# A minibinder on the N-terminal face of an SCP2 domain

The surface covered by this binder is built around a helix near the N-terminus of the target, an SCP2 domain-containing protein from Alphaproteobacteria. It takes in the short strand before that helix, the end of a later helix and some nearby loops. Every structure and outcome described here came from computational prediction, with nothing measured at the bench.

Target sequence: MRHHLDSAEENLLIWDIRRNLRIENFPMNEAVLQIHITDAPKKTSNWWFVFNGKERPDVGYLDPSLDVDLYIETNLSSLTKVWLGEGSHTSEAEANSFQLEGSQKLIETFESWFGSSKFASIPKLAIAS

Starting binder, 63 residues: MSRLVRYMIYNYGQDPKYIVTKLSEDEYLIEHKEEDFSIYIDNKNRKVIQKDGEDVLIVILPR

Predicted complex (target, then binder):
Amino acid sequence: MRHHLDSAEENLLIWDIRRNLRIENFPMNEAVLQIHITDAPKKTSNWWFVFNGKERPDVGYLDPSLDVDLYIETNLSSLTKVWLGEGSHTSEAEANSFQLEGSQKLIETFESWFGSSKFASIPKLAIAS
Amino acid sequence: MSRLVRYMIYNYGQDPKYIVTKLSEDEYLIEHKEEDFSIYIDNKNRKVIQKDGEDVLIVILPR
């Protein structure tokens, strides 16, 4: 992503996902992941990750016109929780705030490749000042 | 400071591939030791600048 973007916290989250996704556990050589963040502004509510079997996926907010292998519908809070390991996608799905649709292979392996931290959780009050 | 920013400072600070420097009371710099990658955080102005090679992201965080 080579663009300066305005004050949208979802951009920071998406860039962290792109850099730190556990690509070594990704189960396919090629795939397209779409993340829809329902409470983000329209311009930054849909993100496409295009996996090409080697390094970090290409990420953009313009529809690449490719078939989507996994679609995630979520809100910013739930996406953040799942990414940080503070909740599972199944527990957030029970609250209707994190839904997966698409490739069964990607869904079954989701927790092995989608997550940035091996820490149990980051406590709400454990922050660097 | 947002939860994501607190996570980034802590998580990158635990990773030996990165150096986290506290520049002032409200400023942090995260740098990769070998790659052209950095995250500058100014909590006072709620600004985050991430550079990854030629790619630059500037975010103004909500209050």

At the start, the binder's first helix lay against the target's Leu12, Leu13 and Leu84. Its sheet covered the target's Trp15 and Arg19, and its fifth strand ran beside the target's N-terminus. A script chose the mutations, making each mutant from the best design so far.

## The fifth strand and the first helix

With Ile58His, predicted affinity for the target stayed about where it had been. Ile58, in the binder's fifth strand, had rested against the target's His4. The histidine instead touched the target's Leu5 and made a backbone hydrogen bond with its Asp6. Elsewhere, binder Asp52 gained a salt bridge to target Arg18, while binder Gln50 left target Trp15. The gains and losses may have cancelled, and the starting design was kept.

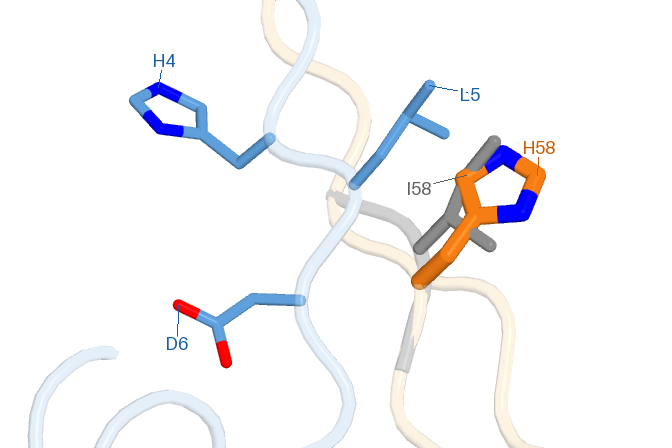
Ile58His beside the target's His4, Leu5 and Asp6, with the old side chain in gray, the new one in orange and target residues in blue. Throughout, dashed lines are the polar contacts of just the one model drawn; only those that persist from model to model count as bonds in the text.

The double mutant Tyr7Arg/Ile58Glu brought a predicted gain in affinity. Tyr7, on the binder's helix, had touched the target's Leu84 and hydrogen-bonded to its Ser116. Arginine kept the Leu84 contact and formed a salt bridge with target Glu86, despite coming close to the like charge of target Lys118. Its long aliphatic stem and charged tip suit a spot where a leucine adjoins an acid.

Binder Glu58, meanwhile, paired its backbone with target His4 and touched target Leu5. Binder Asp55 gained a salt bridge to target Arg18, and binder Arg3 stopped lying against the target's Leu84 and Glu86. Either mutation could have supplied the gain, and both were carried forward.

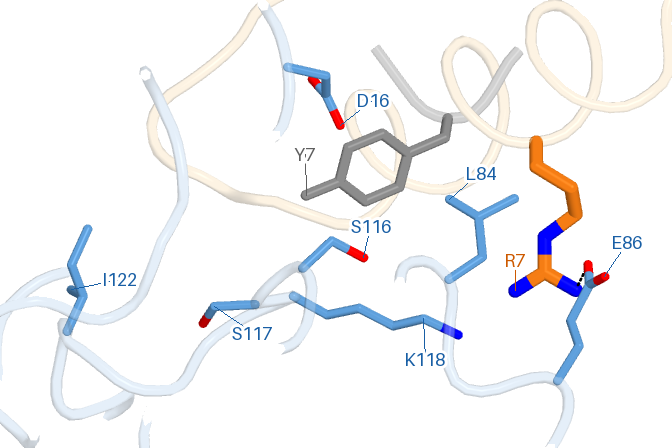
Tyr7Arg among the target's Leu84, Glu86, Ser116 and Lys118.

The predicted affinity of Arg7Gln/Phe37Lys sank far below that of the best design so far. Neither new side chain could be placed reliably, so only the old contacts offer clues. Glutamine lacks the charge with which binder Arg7 had paired with target Glu86. In the binder's third strand, lysine put a positive charge where Phe37 had lain against target Arg19. Both were plausible liabilities, and the mutant did not separate them.

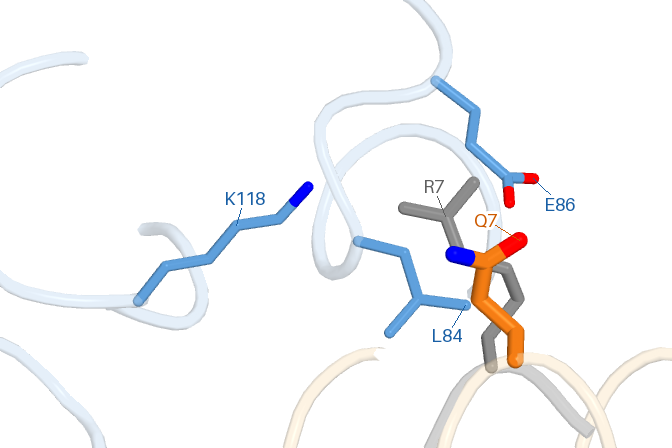
Arg7Gln near the target's Leu84, Glu86 and Lys118, with the mutant laid onto the earlier design's pose.

In the Leu4Ile mutant, predicted recognition of the target was poorer. Leu4, on the binder's helix, had nestled among the target's Glu9, Leu12, Leu13, Thr80 and Leu84. Isoleucine lost Leu13 and Leu84, and new contacts from the binder's Arg7, Ile60 and Pro62 did not compensate. Isoleucine branches closer to the backbone than leucine, so it probably fitted this hollow less well despite being just as hydrophobic.

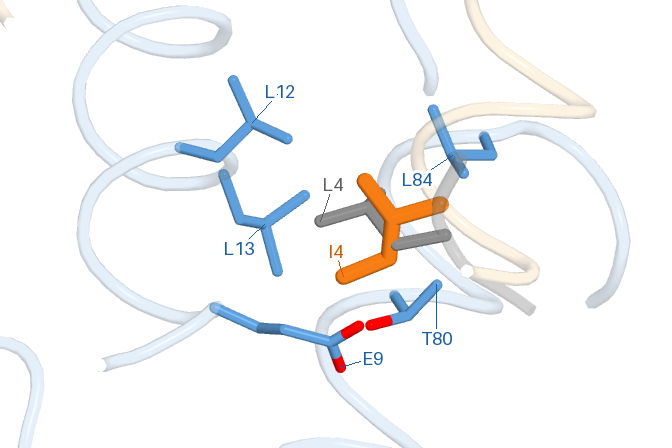
Leu4Ile among the target's Glu9, Leu12, Leu13, Thr80 and Leu84.

## Around the target's Trp15 and Arg19

Modelled affinity decreased following Val56Tyr/Leu57Met, both in the binder's fifth strand. Val56 had made a backbone hydrogen bond with the target's Arg2 and touched its His3, whereas tyrosine only leaned on Arg2. Met57 kept the leucine's contacts with the target's Asn11 and Trp15 but traded His4 for Leu12. Binder Arg7 also gained a hydrogen bond to the backbone of target Leu84. Together the mutations may have loosened the pairing with the target's N-terminus.

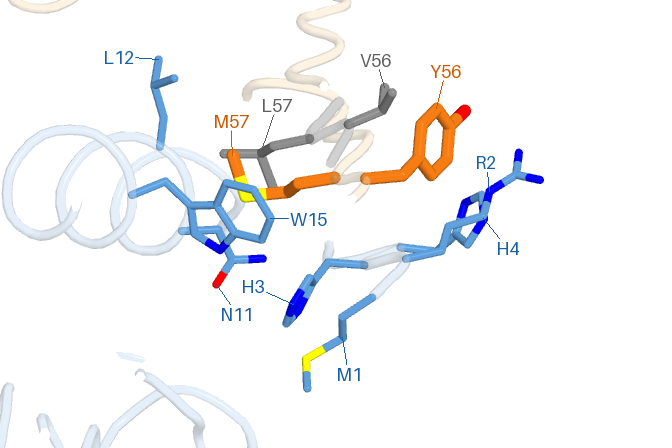
Val56Tyr/Leu57Met beside the target's Arg2, His3, His4, Asn11, Leu12 and Trp15.

Asn11Ser/Lys17Phe gave a predicted loss of affinity. The binder's helical Asn11 had only grazed the target's Leu84, Ser116 and Lys118, and the shorter serine grazed Lys118 alone. Position 17, in a binder loop, made no lasting contact with the target as either lysine or phenylalanine. Such small changes in contact do not explain the result.

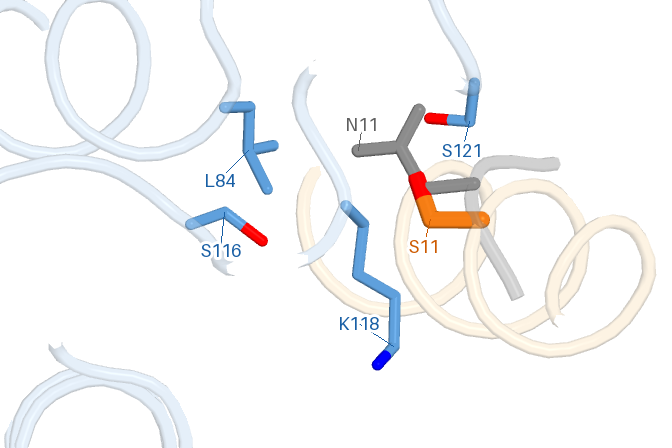
Asn11Ser near the target's Leu84, Ser116, Lys118 and Ser121.

The Phe37Glu mutant was predicted to bind more weakly than the best design so far. An acid might seem a natural partner for the target's Arg19, but the glutamate could not be positioned with any certainty. Binder Phe37 had offered that arginine a flat aromatic face, and the binder's Glu35 and Asp52 already supplied negative charge. My inference is that the ring was more useful than another charge, which would also fit the earlier mutant carrying lysine here.

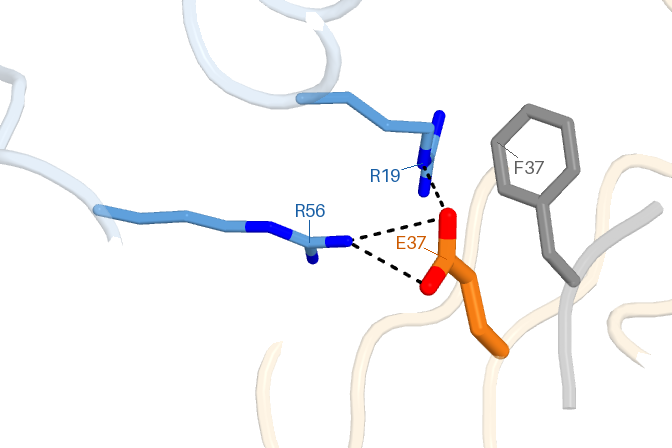
Phe37Glu beside the target's Arg19 and Arg56.

With His32Lys, recognition of the target was again computed to be poorer. His32, in the binder's second strand, had just brushed target Arg19, and lysine brought a positive charge close to target Arg56. Target Arg19 lost its salt bridges to the binder's Glu35 and Asp52 and its hydrogen bond to binder Tyr18, bonding instead to the binder's Tyr12 and Gln50. The added charge seems to have upset the network around the target's arginines.

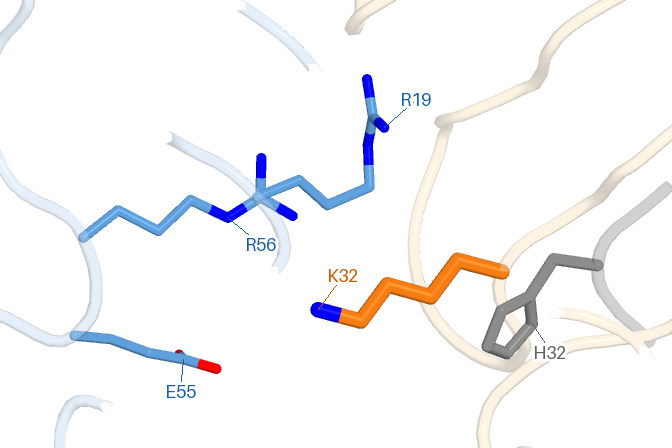
His32Lys near the target's Arg19, Glu55 and Arg56.

Predicted affinity fell after Leu57Gly. The binder's leucine had lain against the target's His4, Asn11 and Trp15, and glycine retained only a faint contact with Trp15. Binder Val48 also left target Leu12, and binder Asp52 lost its salt bridge to target Arg56. Removing the side chain probably both uncovered the tryptophan and made the strand more flexible.

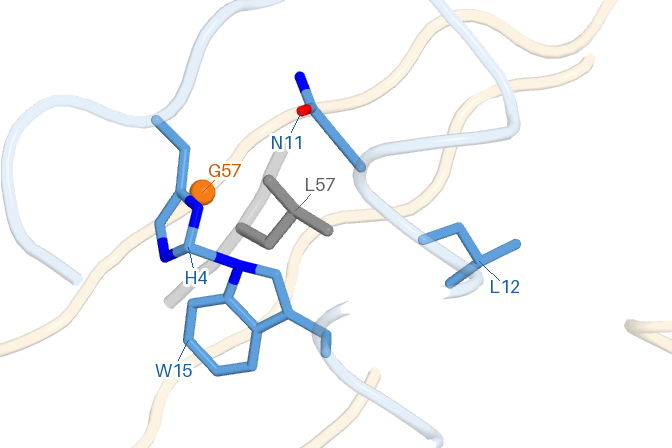
Leu57Gly beside the target's His4, Asn11, Leu12 and Trp15.

## The Leu12 patch and its margins

For Met8Phe, the prediction was a loss of affinity. Met8, on the binder's helix, had touched the target's Leu12, and phenylalanine kept that contact while also reaching target Asp16. No lost contact accounts for the outcome. Possibly a rigid, nonpolar ring sat less comfortably beside a carboxylate than the flexible methionine had.

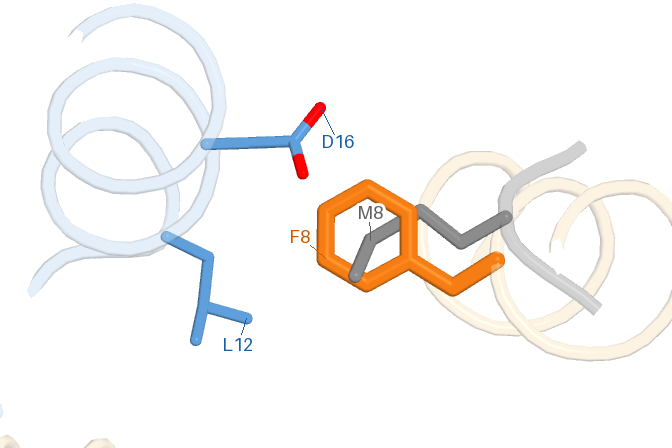
Met8Phe against the target's Leu12 and Asp16.

The modelled affinity of Leu4Val dropped below that of the best design so far. Valine kept only the contact with target Glu9, giving up the target's Leu12, Leu13, Thr80 and Leu84. As with isoleucine, binder Arg7 gained a hydrogen bond to the backbone of target Leu84, which was not enough. Both β-branched replacements thus pointed to the importance of leucine's reach and shape.

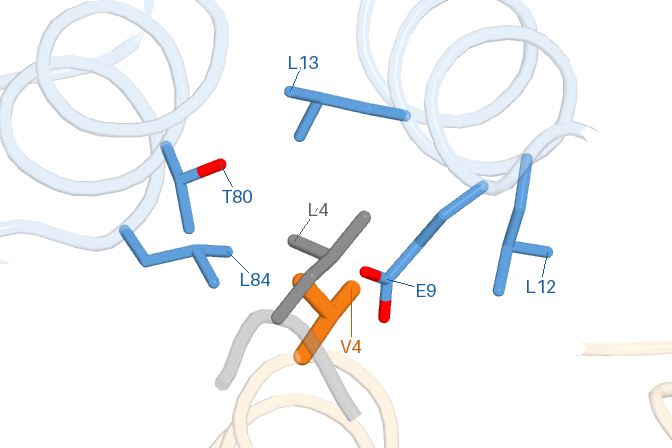
Leu4Val among the target's Glu9, Leu12, Leu13, Thr80 and Leu84.

In the Arg3Tyr mutant, predicted recognition of the target improved. Arg3, near the start of the binder's helix, had formed a salt bridge with target Glu86 but also pressed against the positively charged target Lys81. Tyrosine lay against Glu86 and hydrogen-bonded to it without that repulsion. With binder Arg7 already paired to the same glutamate, a neutral donor was apparently the better complement. This mutant became the best design so far.

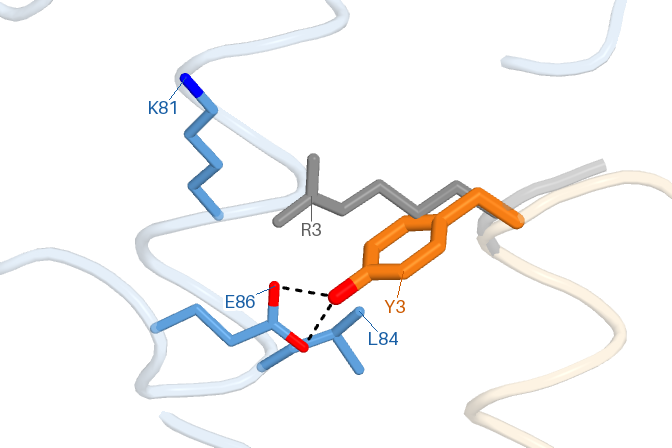
Arg3Tyr beside the target's Lys81, Leu84 and Glu86.

Computed affinity decreased with Val59Tyr/Pro62Lys. Val59, in the binder's fifth strand, had made only glancing contacts, while tyrosine settled against the target's Ala8, Asn11 and Leu12. Lys62, in the binder's tail, touched target Ser7 more firmly than proline had. However, binder Val48 left target Leu12, binder Gln50 left target Trp15, and the salt bridge to target Arg18 passed from binder Asp55 to Asp52. The new contacts may have come at the expense of more central ones, although neither mutation was tested alone.

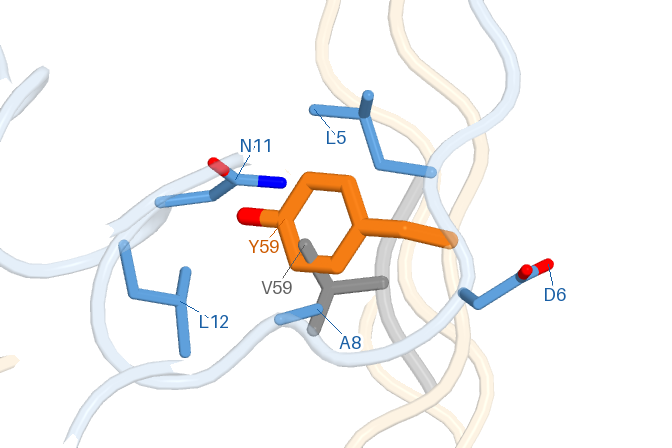
Val59Tyr beside the target's Leu5, Asp6, Ala8, Asn11 and Leu12.

Leu4Gln/Asn11Asp produced a large predicted loss of affinity, and the placement of both new residues was uncertain. Glutamine put a polar amide where binder Leu4 had met the target's Glu9, Leu12 and Leu13. Binder Asn11 by then hydrogen-bonded to target Ser116 and touched target Phe119, and aspartate replaced its amide with a charge. The earlier results at position 4 make the glutamine a suspect, but the aspartate could also have contributed.

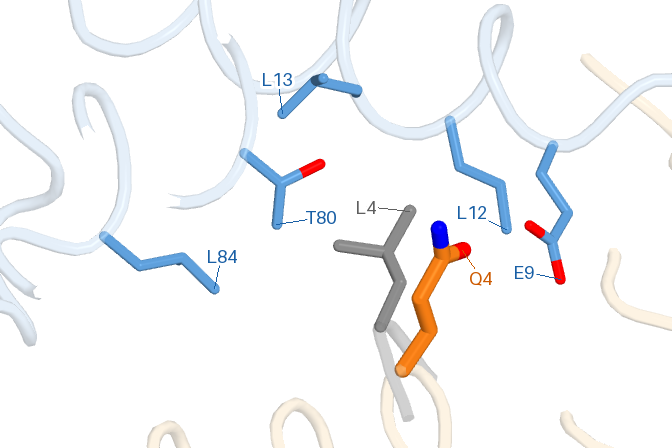
Leu4Gln among the target's Glu9, Leu12, Leu13, Thr80 and Leu84.

## The target's Asp16 and the surrounding charges

The predicted affinity of Lys17Asp/Gln50Tyr rose above that of the best design so far. Gln50, in the binder's fourth strand, had touched only target Trp15. Tyrosine spanned the target's Leu12, Trp15 and Asp16 and hydrogen-bonded to Asp16, a good match for a hydrophobic patch that ends in a carboxylate. Binder position 17 still had no steady partner. The contacts point to the tyrosine, but an indirect effect of the charge reversal cannot be excluded, and both mutations were kept.

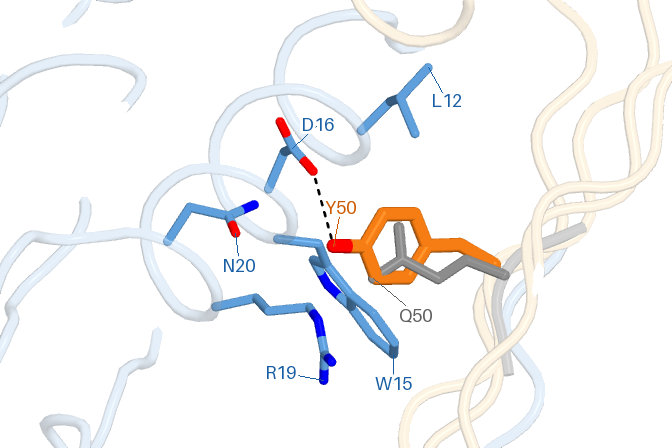
Gln50Tyr against the target's Leu12, Trp15 and Asp16, with Arg19 and Asn20 nearby.

In Arg7Ile/Asp52Tyr, predicted recognition of the target was far poorer, and neither replacement had a dependable modelled position. Binder Arg7 had touched target Leu84 and paired with target Glu86. Binder Asp52, in the fourth strand, had formed salt bridges with the target's Arg19 and Arg56. Neutral side chains could not preserve those ion pairs, which probably explains the drop, though not how it divided between the sites.

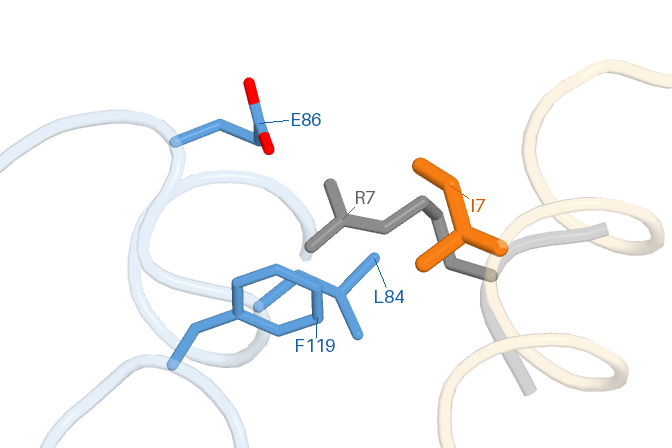
Arg7Ile near the target's Leu84, Glu86 and Phe119, with the mutant laid onto the earlier design's pose.

Modelled affinity fell steeply following Tyr12Glu/Pro62Lys. Tyr12, on the binder's helix, had hydrogen-bonded to the target's Asp16 and Asn20. Glutamate lost those bonds and set its negative charge next to Asp16. Binder Lys62 touched target Asp6, while binder Leu61 left target Glu9, and new contacts with the target's Lys118 and Phe119 did not make up the difference. Repulsion between the acids is a likely cause, but Pro62Lys had appeared in another weakened mutant and may share the blame.

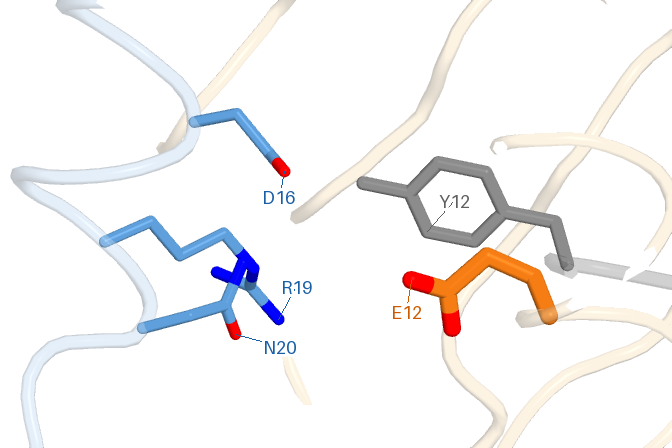
Tyr12Glu beside the target's Asp16, Arg19 and Asn20.

Leu4His/Asp15Glu led to a large loss in predicted affinity. The binder's new histidine still touched the target's Leu12 and Leu13 but no longer its Glu9. Binder Glu15, in a loop, reached target Phe119, where aspartate had only skimmed target Lys118. Binder Tyr50 exchanged its hydrogen bond with target Asp16 for one to the backbone of target Trp15, and binder Glu58 came away from target His3. A polar ring in the leucine's hollow may have shifted the interface, though the pair leaves this unproven.

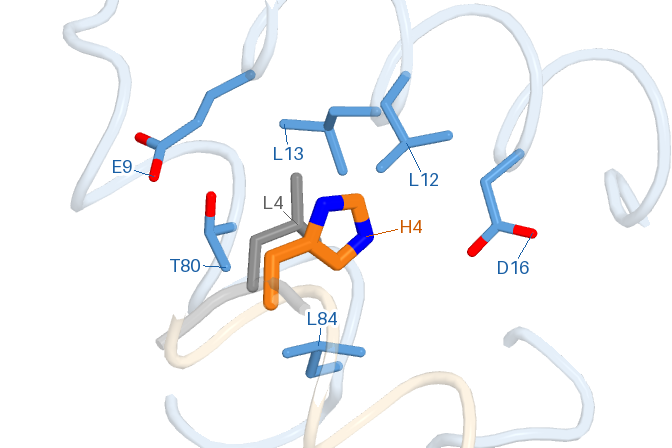
Leu4His among the target's Glu9, Leu12, Leu13, Asp16, Thr80 and Leu84.

The computed affinity of Gln14Tyr/Glu35Trp sank well below that of the best design so far, by a large margin. Tyrosine gave the binder's helix a new contact with target Ile122, and binder Asp15 gained a salt bridge to target Lys118. But Glu35, in a binder loop, had paired with the target's Arg19 and Arg56, and tryptophan merely brushed Arg19. The lost ion pairs probably outweighed the additions at the rim.

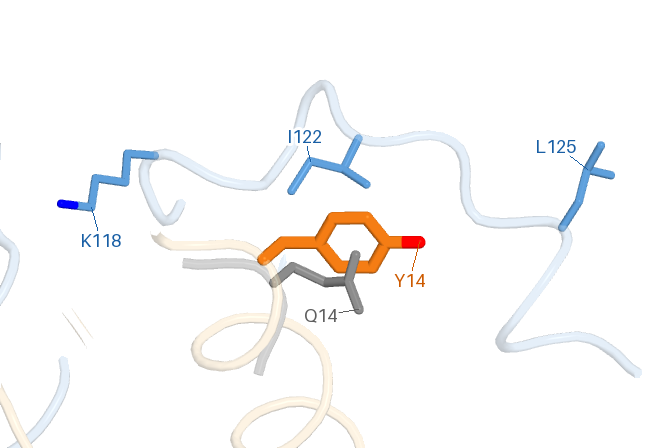
Gln14Tyr near the target's Lys118, Ile122 and Leu125.

## The interface as a whole

The best design overall carried Arg3Tyr/Tyr7Arg/Lys17Asp/Gln50Tyr/Ile58Glu. It was predicted to bind far better than the starting design, and its interface was modelled with confidence.

Final sequence: MSYLVRRMIYNYGQDPDYIVTKLSEDEYLIEHKEEDFSIYIDNKNRKVIYKDGEDVLEVILPR

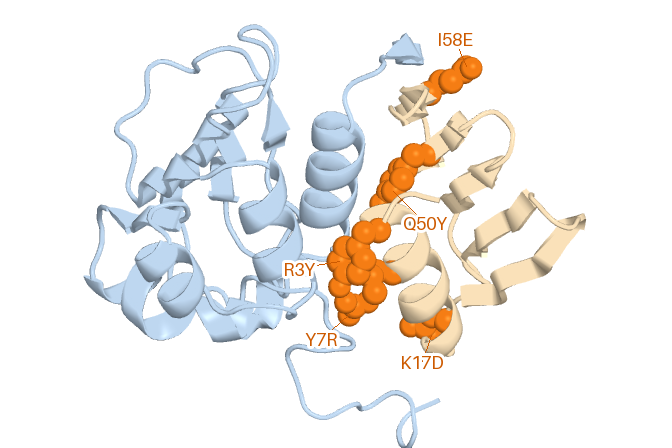
The whole final complex, with the target in pale blue, the binder in pale orange and the side chains that differ from the start as orange spheres.

On the binder's helix, the predictions favor leucine at position 4 against the target's Leu12 and Leu13, and methionine over phenylalanine at position 8. Around the target's Leu84 and Glu86, they favor a neutral aromatic donor at binder position 3 and an arginine at 7. Tyrosines at binder positions 12 and 50 appear suited to the target's Asp16, with Tyr50 also covering its Leu12 and Trp15.

For the target's Arg19 and Arg56, the favored arrangement is an aromatic ring at binder position 37, supported by acids at 35 and 52. Along the fifth strand, it is Leu57 over the target's Trp15, with backbone pairing to the target's N-terminus. The preferences at binder positions 7, 12, 35, 50, 52 and 58 rest on contacts and double mutants, apart from one neutral change at 58, and so are less certain.

The predictions argue against β-branched or polar residues at binder position 4, a charge at 37 and glycine at 57. They also discourage positive charge near the target's Arg56 or Lys81, negative charge beside its Asp16, and extra contacts at the rim that come at the cost of the central packing or salt bridges.